A minibinder against a protein adenylyltransferase

The starting design is a helical minibinder of 94 residues that lays its third and fourth helices against a protein adenylyltransferase. The target sequence may represent just one domain of that protein.

Target: MDALSLLGKNTDMIKRRFGVVKIGVFGSYARREAGEESDVDVLVEFEKGRSTFDNFMDILFYLEELLGKKVDLITTSGLDRHIRPYVEKEVVWL

Starting binder: MEEERREFARLKGLERLLRRFFDEIEKDIGSDEEVYFDIIISLLREKANKVDDPENRAFRRFANGLEQTGEGNEKIKLKDLKEKFLAAARKEEQ

This is the structural model for those sequences.
């Protein structure tokens, strides 16, 4: 099962477990250009009060184990303003 | 997938790597002193740039975790930040 499908099957559990409002992919996986060695670029929006270092690291490690791939995790609140328009344009919300 | 598992296995000493990072900082900054998140983020990224994977990625993950969930002006006692990092490393090693 590919990373997008596997992540999509688990979104409800991820939202409940980690307090996530929405989760999506961007980058090479969203553009369908990913190779086998490609990192998975993931964007999350945390519920208010849930954007903590501990929770961020927990979901990062969970996602890497779930997907069996390296994950670059970014939050909507922490998304750099210079790349925000590009990421928001291509993100595939699950 | 097999390469990613080997990379995580090589990071079995993630806690040890982070302890060495904080030991170096503690030479100049007391463990009870407060430090800005931005300073620690910069130091983690400087360290990452001087080493290859898997240490490079380990430092970048922790820098990203602080950046994505912290606010630039936030301060924390060095010892409290150290414990947050070590706790996250212990979870990853399990």
């Amino acid at each position: 099962m590919d990373a997008l499908s596997l992540l999509g099957k688990n979104t409800d559990m991820i939202k409940r477990r980690f307090g996530v409002v929405k989760i999506g992919v961007f980058g090479s996986y969203a553009r369908r250009e990913a190779g086998e060695e490609s990192d998975v670029d993931v964007l999350v929006e945390f519920e208010k009060g849930r954007s903590t270092f501990d929770n961020f690291m927990d979901i990062l490690f969970y996602l890497e184990e779930l997907l069996g791939k390296k994950v670059d995790l970014i939050t909507t609140s922490g998304l750099d303003r210079h790349i925000r328009p590009y990421v928001e344009k291509e993100v595939v919300w699950l | 997938m097999e390469e990613e598992r080997r990379e995580f296995a090589r990071l079995k000493g993630l806690e040890r790597l982070l302890r060495r990072f904080f030991d170096e900082i503690e030479k100049d900054i007391g463990s009870d002193e407060e430090v800005y998140f931005d300073i620690i983020i910069s130091l983690l990224r400087e360290k990452a740039n001087k080493v290859d994977d898997p240490e490079n990625r380990a430092f970048r993950r922790f820098a990203n975790g602080l950046e994505q969930t912290g606010e630039g002006n936030e301060k924390i006692k060095l010892k409290d930040l150290k414990e947050k990092f070590l706790a996250a490393a212990r979870k990853e090693e399990q």

Nothing here has been assayed: the structures and all effects on binding are a model's predictions.

The binder's Phe62, Leu66, Thr69, Phe85 and Ala88 cover a hydrophobic patch formed by the target's Phe53, Phe56 and Met57. Beside it, binder Gln68 hydrogen bonds to target Thr75 and Gly78. Around the rim, the binder's Arg57, Arg61, Lys84 and Lys91 pair with acidic target side chains. Each step mutates the current lead, meaning the best binder so far, and is compared with it.

The first step, F62T, changes a helix 3 residue that rests against target Phe53 and Met57. Predicted affinity is far lower, and the model cannot place the binder with confidence. Threonine is probably too small and polar to cover the surface the ring did.

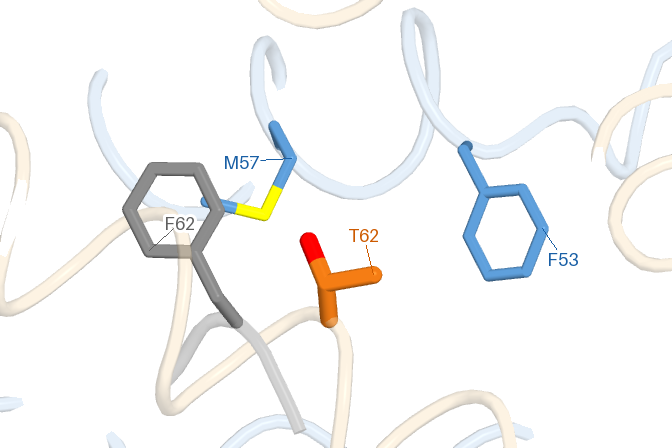
F62T beside target Phe53 and Met57, with the old side chain gray, the new one orange and target residues blue. Each close-up shows one of several predicted models, with close polar atoms joined by dashes; the text counts only contacts that most of the models share.

Next come E4Y, G65K, L66R and A88L together. Glu4 grazes target Gly68, Gly65 lies just over the hydrophobic patch, and Leu66 and Ala88 meet target Phe53 and Met57, respectively. The variant scores far below the current lead and has no reliable pose. Two long, charged side chains at an oily patch are the likely trouble, though the four mutations cannot be separated.

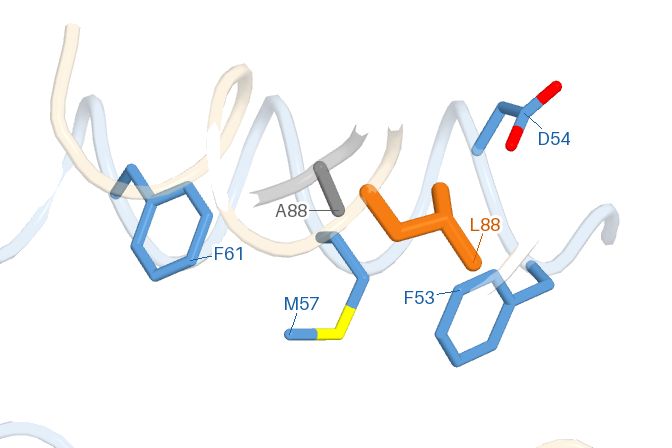
A88L laid onto the earlier pose, with target Phe53, Asp54, Met57 and Phe61.

G65V alone adds a side chain where glycine lightly touches target Phe53, Phe56 and Met57. Predicted binding is much weaker, with no trustworthy placement. Helix 3 seems to approach the target too closely here to leave room for valine.

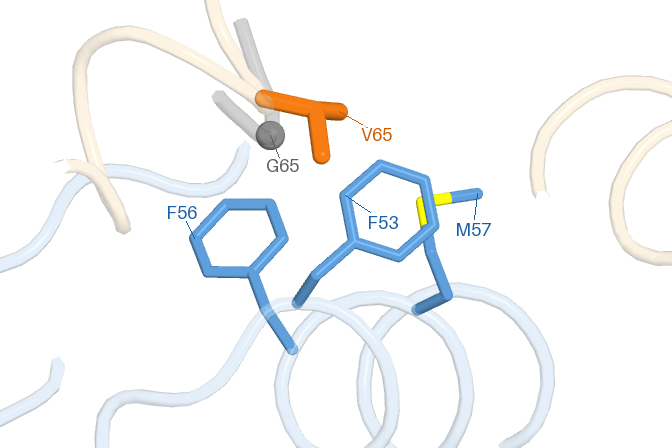
G65V with target Phe53, Phe56 and Met57.

L66T replaces the leucine lying against target Phe53. Predicted affinity is again far lower, and the pose is uncertain. A shorter, more polar residue presumably leaves that ring poorly covered.

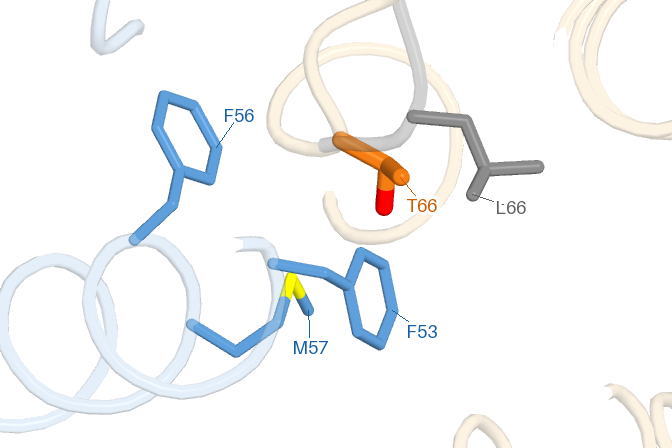
L66T superimposed on the earlier pose, near target Phe53, Phe56 and Met57.

The following step pairs N64Y with Q68E. Asn64 only brushes target Phe56, whereas Gln68 fits against target Phe56, Ile74 and Gly78 and hydrogen bonds to the target backbone. The pair scores far below the current lead, with no dependable pose. Glutamate cannot donate hydrogen bonds as glutamine does, and tyrosine may be too bulky, so either could be responsible.

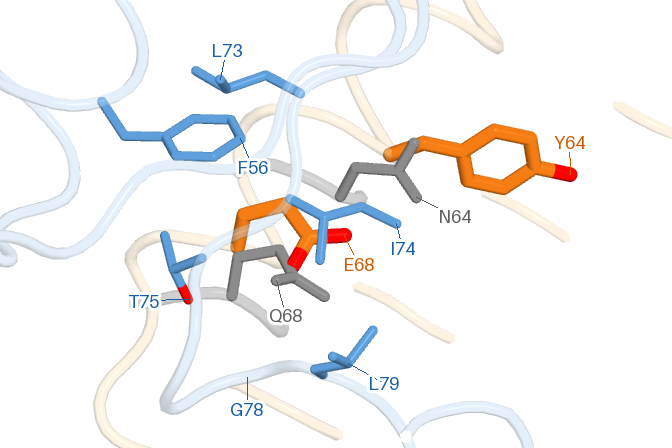
Q68E and N64Y laid onto the earlier pose, with target Phe56, Ile74, Thr75 and Gly78.

E7K, F8Y, R57V and A88S are then made together. Glu7 skims target Lys70, Phe8 has no lasting contact, Arg57 forms salt bridges with target Asp39, Glu64 and Asp72, and Ala88 sits on target Met57. Predicted binding is weaker. Tyr8 reaches target Lys69 and Lys70, but Lys7 and Val57 hold no contact, and Ser88 only grazes target Met57 and Phe61. The losses at binder positions 57 and 88 plausibly outweigh the tyrosine's gain.

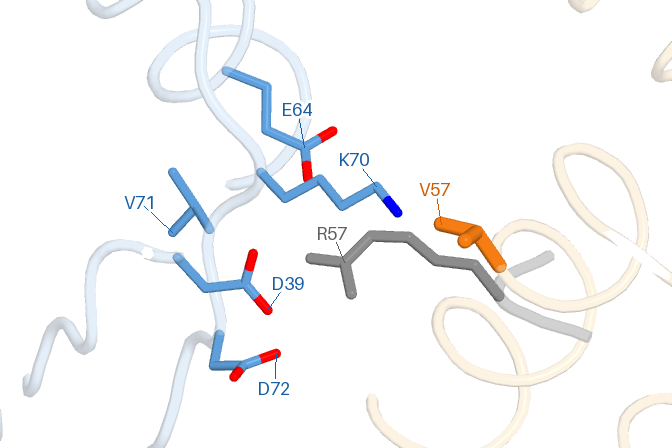
R57V with target Asp39, Glu64, Lys70 and Asp72.

Still on the starting design, K84L changes a helix 4 lysine that leans on target Phe53 and pairs with target Asp54. Predicted affinity is higher, and this becomes the current lead. Leu84 keeps the Phe53 contact without the salt bridge, suggesting that hydrophobic cover is worth more here than charge. Helix 3 contacts also shift: Asn64 settles against target Phe56, Arg61 bonds to the backbone of target Val71, and Gln68 trades some contacts with target Ile74 and Thr75 for a bond to target Ser51.

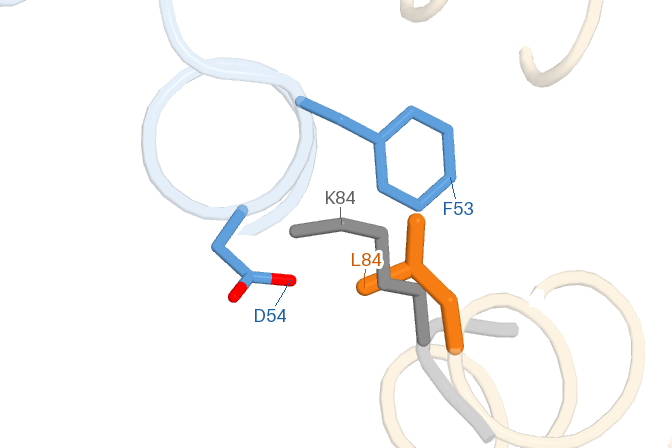
K84L beside target Phe53 and Asp54.

N64T alters the asparagine now resting on target Phe56. Predicted binding is essentially unchanged, so the current lead keeps Asn64. Threonine makes the same contact, and either modest side chain appears to serve.

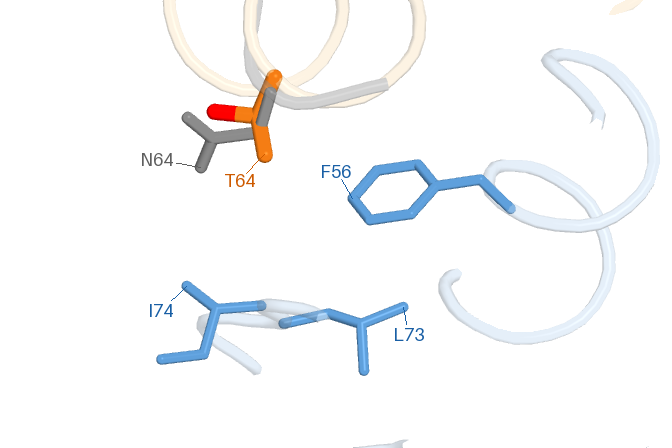
N64T with target Phe56, Leu73 and Ile74.

Another step combines L66M, A88G, E92I and Q94R. Leu66, Ala88 and Glu92 touch target Phe53, Met57 and Phe61, respectively, while Gln94 has no stable contact. The result scores far below the current lead. Met66 and Ile92 keep their partners and Arg94 stays free, but Gly88 loses target Met57, and binder Arg57 loses its bridge to target Asp39. Glycine may both leave a gap and loosen helix 4, although its share is not isolated.

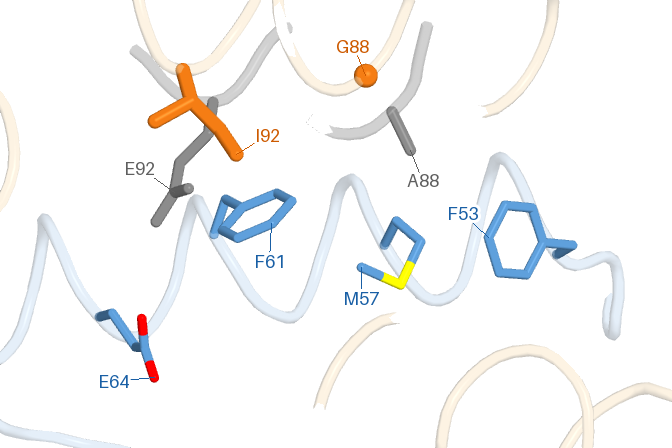
E92I and A88G with target Phe53, Met57, Phe61 and Glu64.

L66F and L84V change two leucines that both contact target Phe53. Predicted affinity is much lower, and no convincing pose emerges. Enlarging one side chain while shortening the other may spoil the fit around the ring.

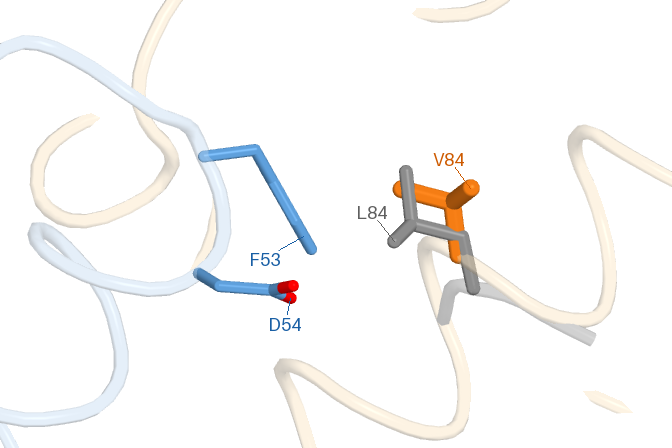
L84V placed on the earlier pose, beside target Phe53 and Asp54.

L84A trims just one of those leucines at target Phe53. Predicted binding is weaker. Ala84 scarcely reaches the ring, which supports the idea that this position needs nonpolar bulk of sufficient length.

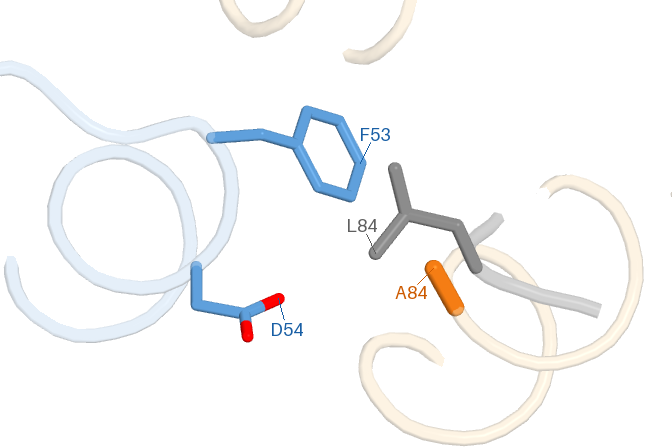
L84A with target Phe53 and Asp54.

R61A removes an arginine that lies on target Leu60, pairs with target Glu64 and bonds to the backbone of target Val71. It scores about level with the current lead and is not kept. Ala61 makes only glancing contacts, so the arginine apparently contributes little overall, perhaps because ordering and desolvating it costs as much as its bonds return.

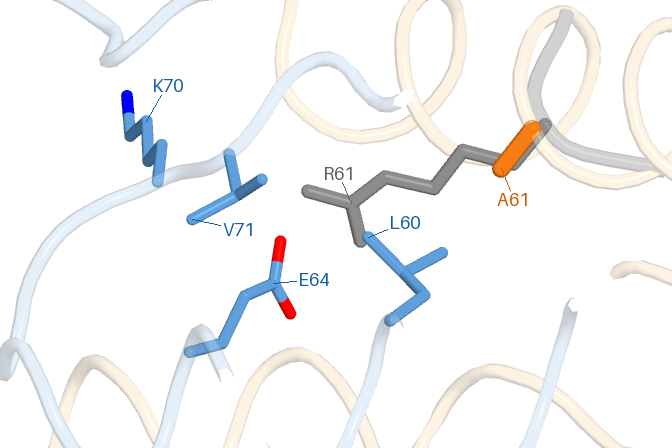
R61A with target Leu60, Glu64, Lys70 and Val71.

R57H and R61S replace that same arginine along with Arg57, which in the current lead pairs with target Asp39 and rests on target Lys70. Predicted affinity is higher, and both mutations are carried forward. His57 hydrogen bonds to target Glu64 and Asp72 and fits against target Lys70 and Val71. Ser61 makes only light contact, and binder Leu14 now meets target Phe61. Since shortening position 61 to alanine is neutral, the compact histidine is the likelier source of the gain, though serine may contribute.

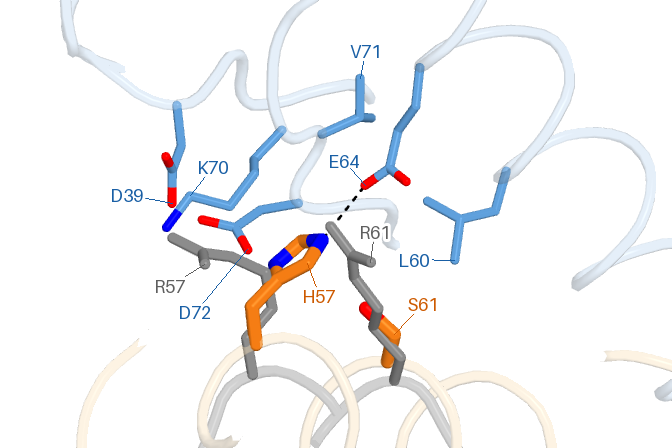
R57H and R61S with target Leu60, Glu64, Lys70, Val71 and Asp72.

H57R and K91R come next, changing the histidine bonded to target Glu64 and Asp72 and the lysine paired with target Asp58. This variant scores below the current lead. Arg57 bridges to target Asp39 and Asp72, and Arg91 to target Asp54 and Asp58. The added salt bridges seem not to compensate for losing the histidine's fit, but neither mutation is tested alone.

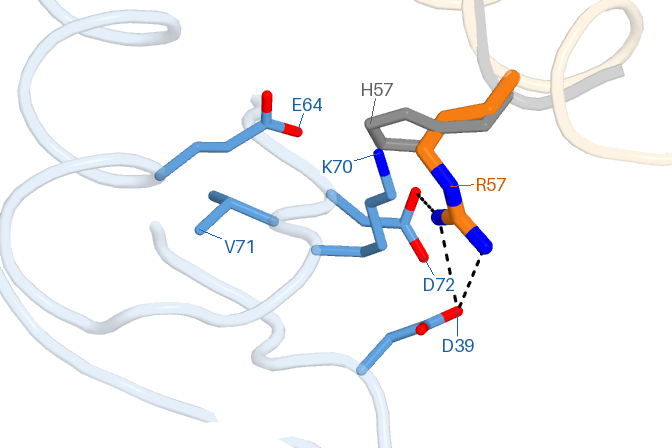
H57R among target Asp39, Glu64, Lys70, Val71 and Asp72.

G13E, N56S, K91R and E92A form the next set. Gly13 and Asn56 have no persistent target contact, Lys91 pairs with target Asp58, and Glu92 lies against target Phe61. Predicted binding is stronger, and all four join the current lead. Arg91 lies along target Asp54 and Asp58 and pairs with both, while Glu13 and Ser56 stay off the interface. Ala92 retains target Phe61, which binder Phe62 now also reaches. Gln68 regains target Ile74, although binder Arg60 and Asn64 lose contacts. Better charge pairing and one less carboxylate near an acidic surface could both help, but no single mutation can be credited.

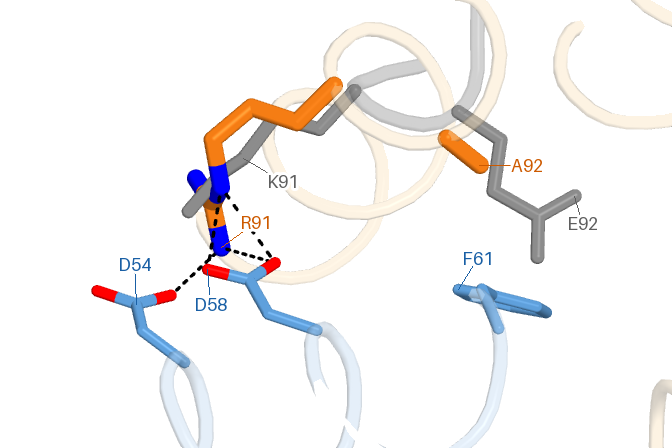
K91R and E92A with target Asp54, Asp58 and Phe61.

L84I, A88L, R91K and A92M alter the face of helix 4, where the existing residues meet target Phe53, Met57, the Asp54 and Asp58 pair, and Phe61, in that order. Predicted affinity is lower. Ile84 and Met92 keep their partners, Leu88 touches target Phe53 as well as Met57, and Lys91 pairs only with target Asp58. Crowding or the lost Asp54 bridge might be the cause, but the contacts do not settle it.

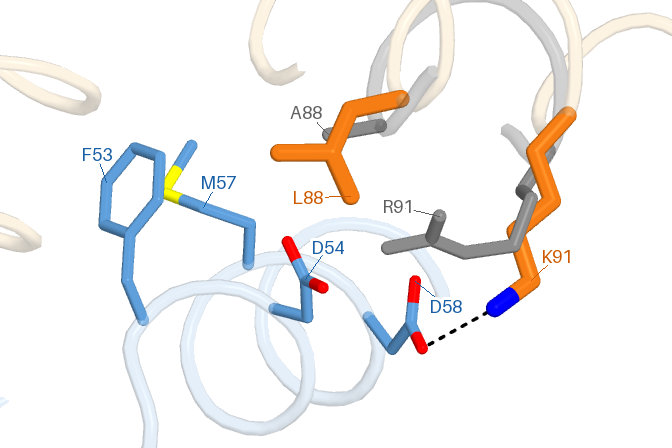
A88L and R91K with target Phe53, Asp54, Met57 and Asp58.

The best design overall therefore carries G13E, N56S, R57H, R61S, K84L, K91R and E92A. It scores far above the starting design, and its interface is predicted with confidence.

Final binder: MEEERREFARLKELERLLRRFFDEIEKDIGSDEEVYFDIIISLLREKANKVDDPESHAFRSFANGLEQTGEGNEKIKLKDLKELFLAAARRAEQ

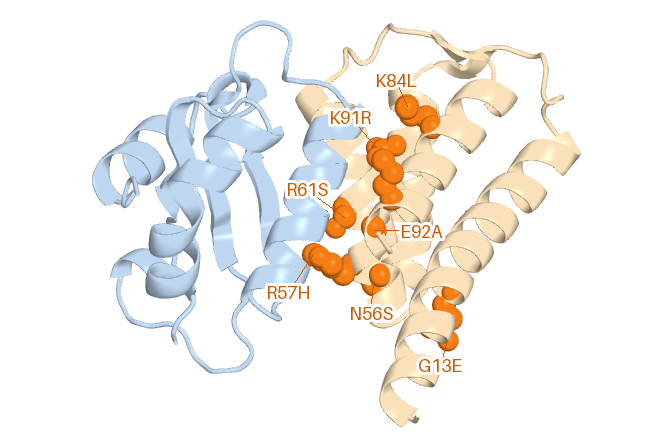
The final complex, with the target pale blue, the binder pale orange and side chains that differ from the start as orange spheres.

For this target, the predictions favor close hydrophobic cover of its Phe53, Phe56 and Met57. On the binder, that means an aromatic ring at 62, leucines at 66 and 84, and glycine at 65 where the helix comes close, supported by Thr69 and Phe85, which are never varied. Gln68 and Ala88 also look worth keeping, though they change only alongside other mutations. At the rim, the favored combination is His57 against target Glu64 and Lys70, Arg91 against target Asp54 and Asp58, and Ala92 on target Phe61, with a small residue sufficient at binder position 61. The predictions argue against putting polar or charged residues over the hydrophobic patch, shortening the side chains that cover it, adding bulk at binder position 65, or assuming that every extra salt bridge helps.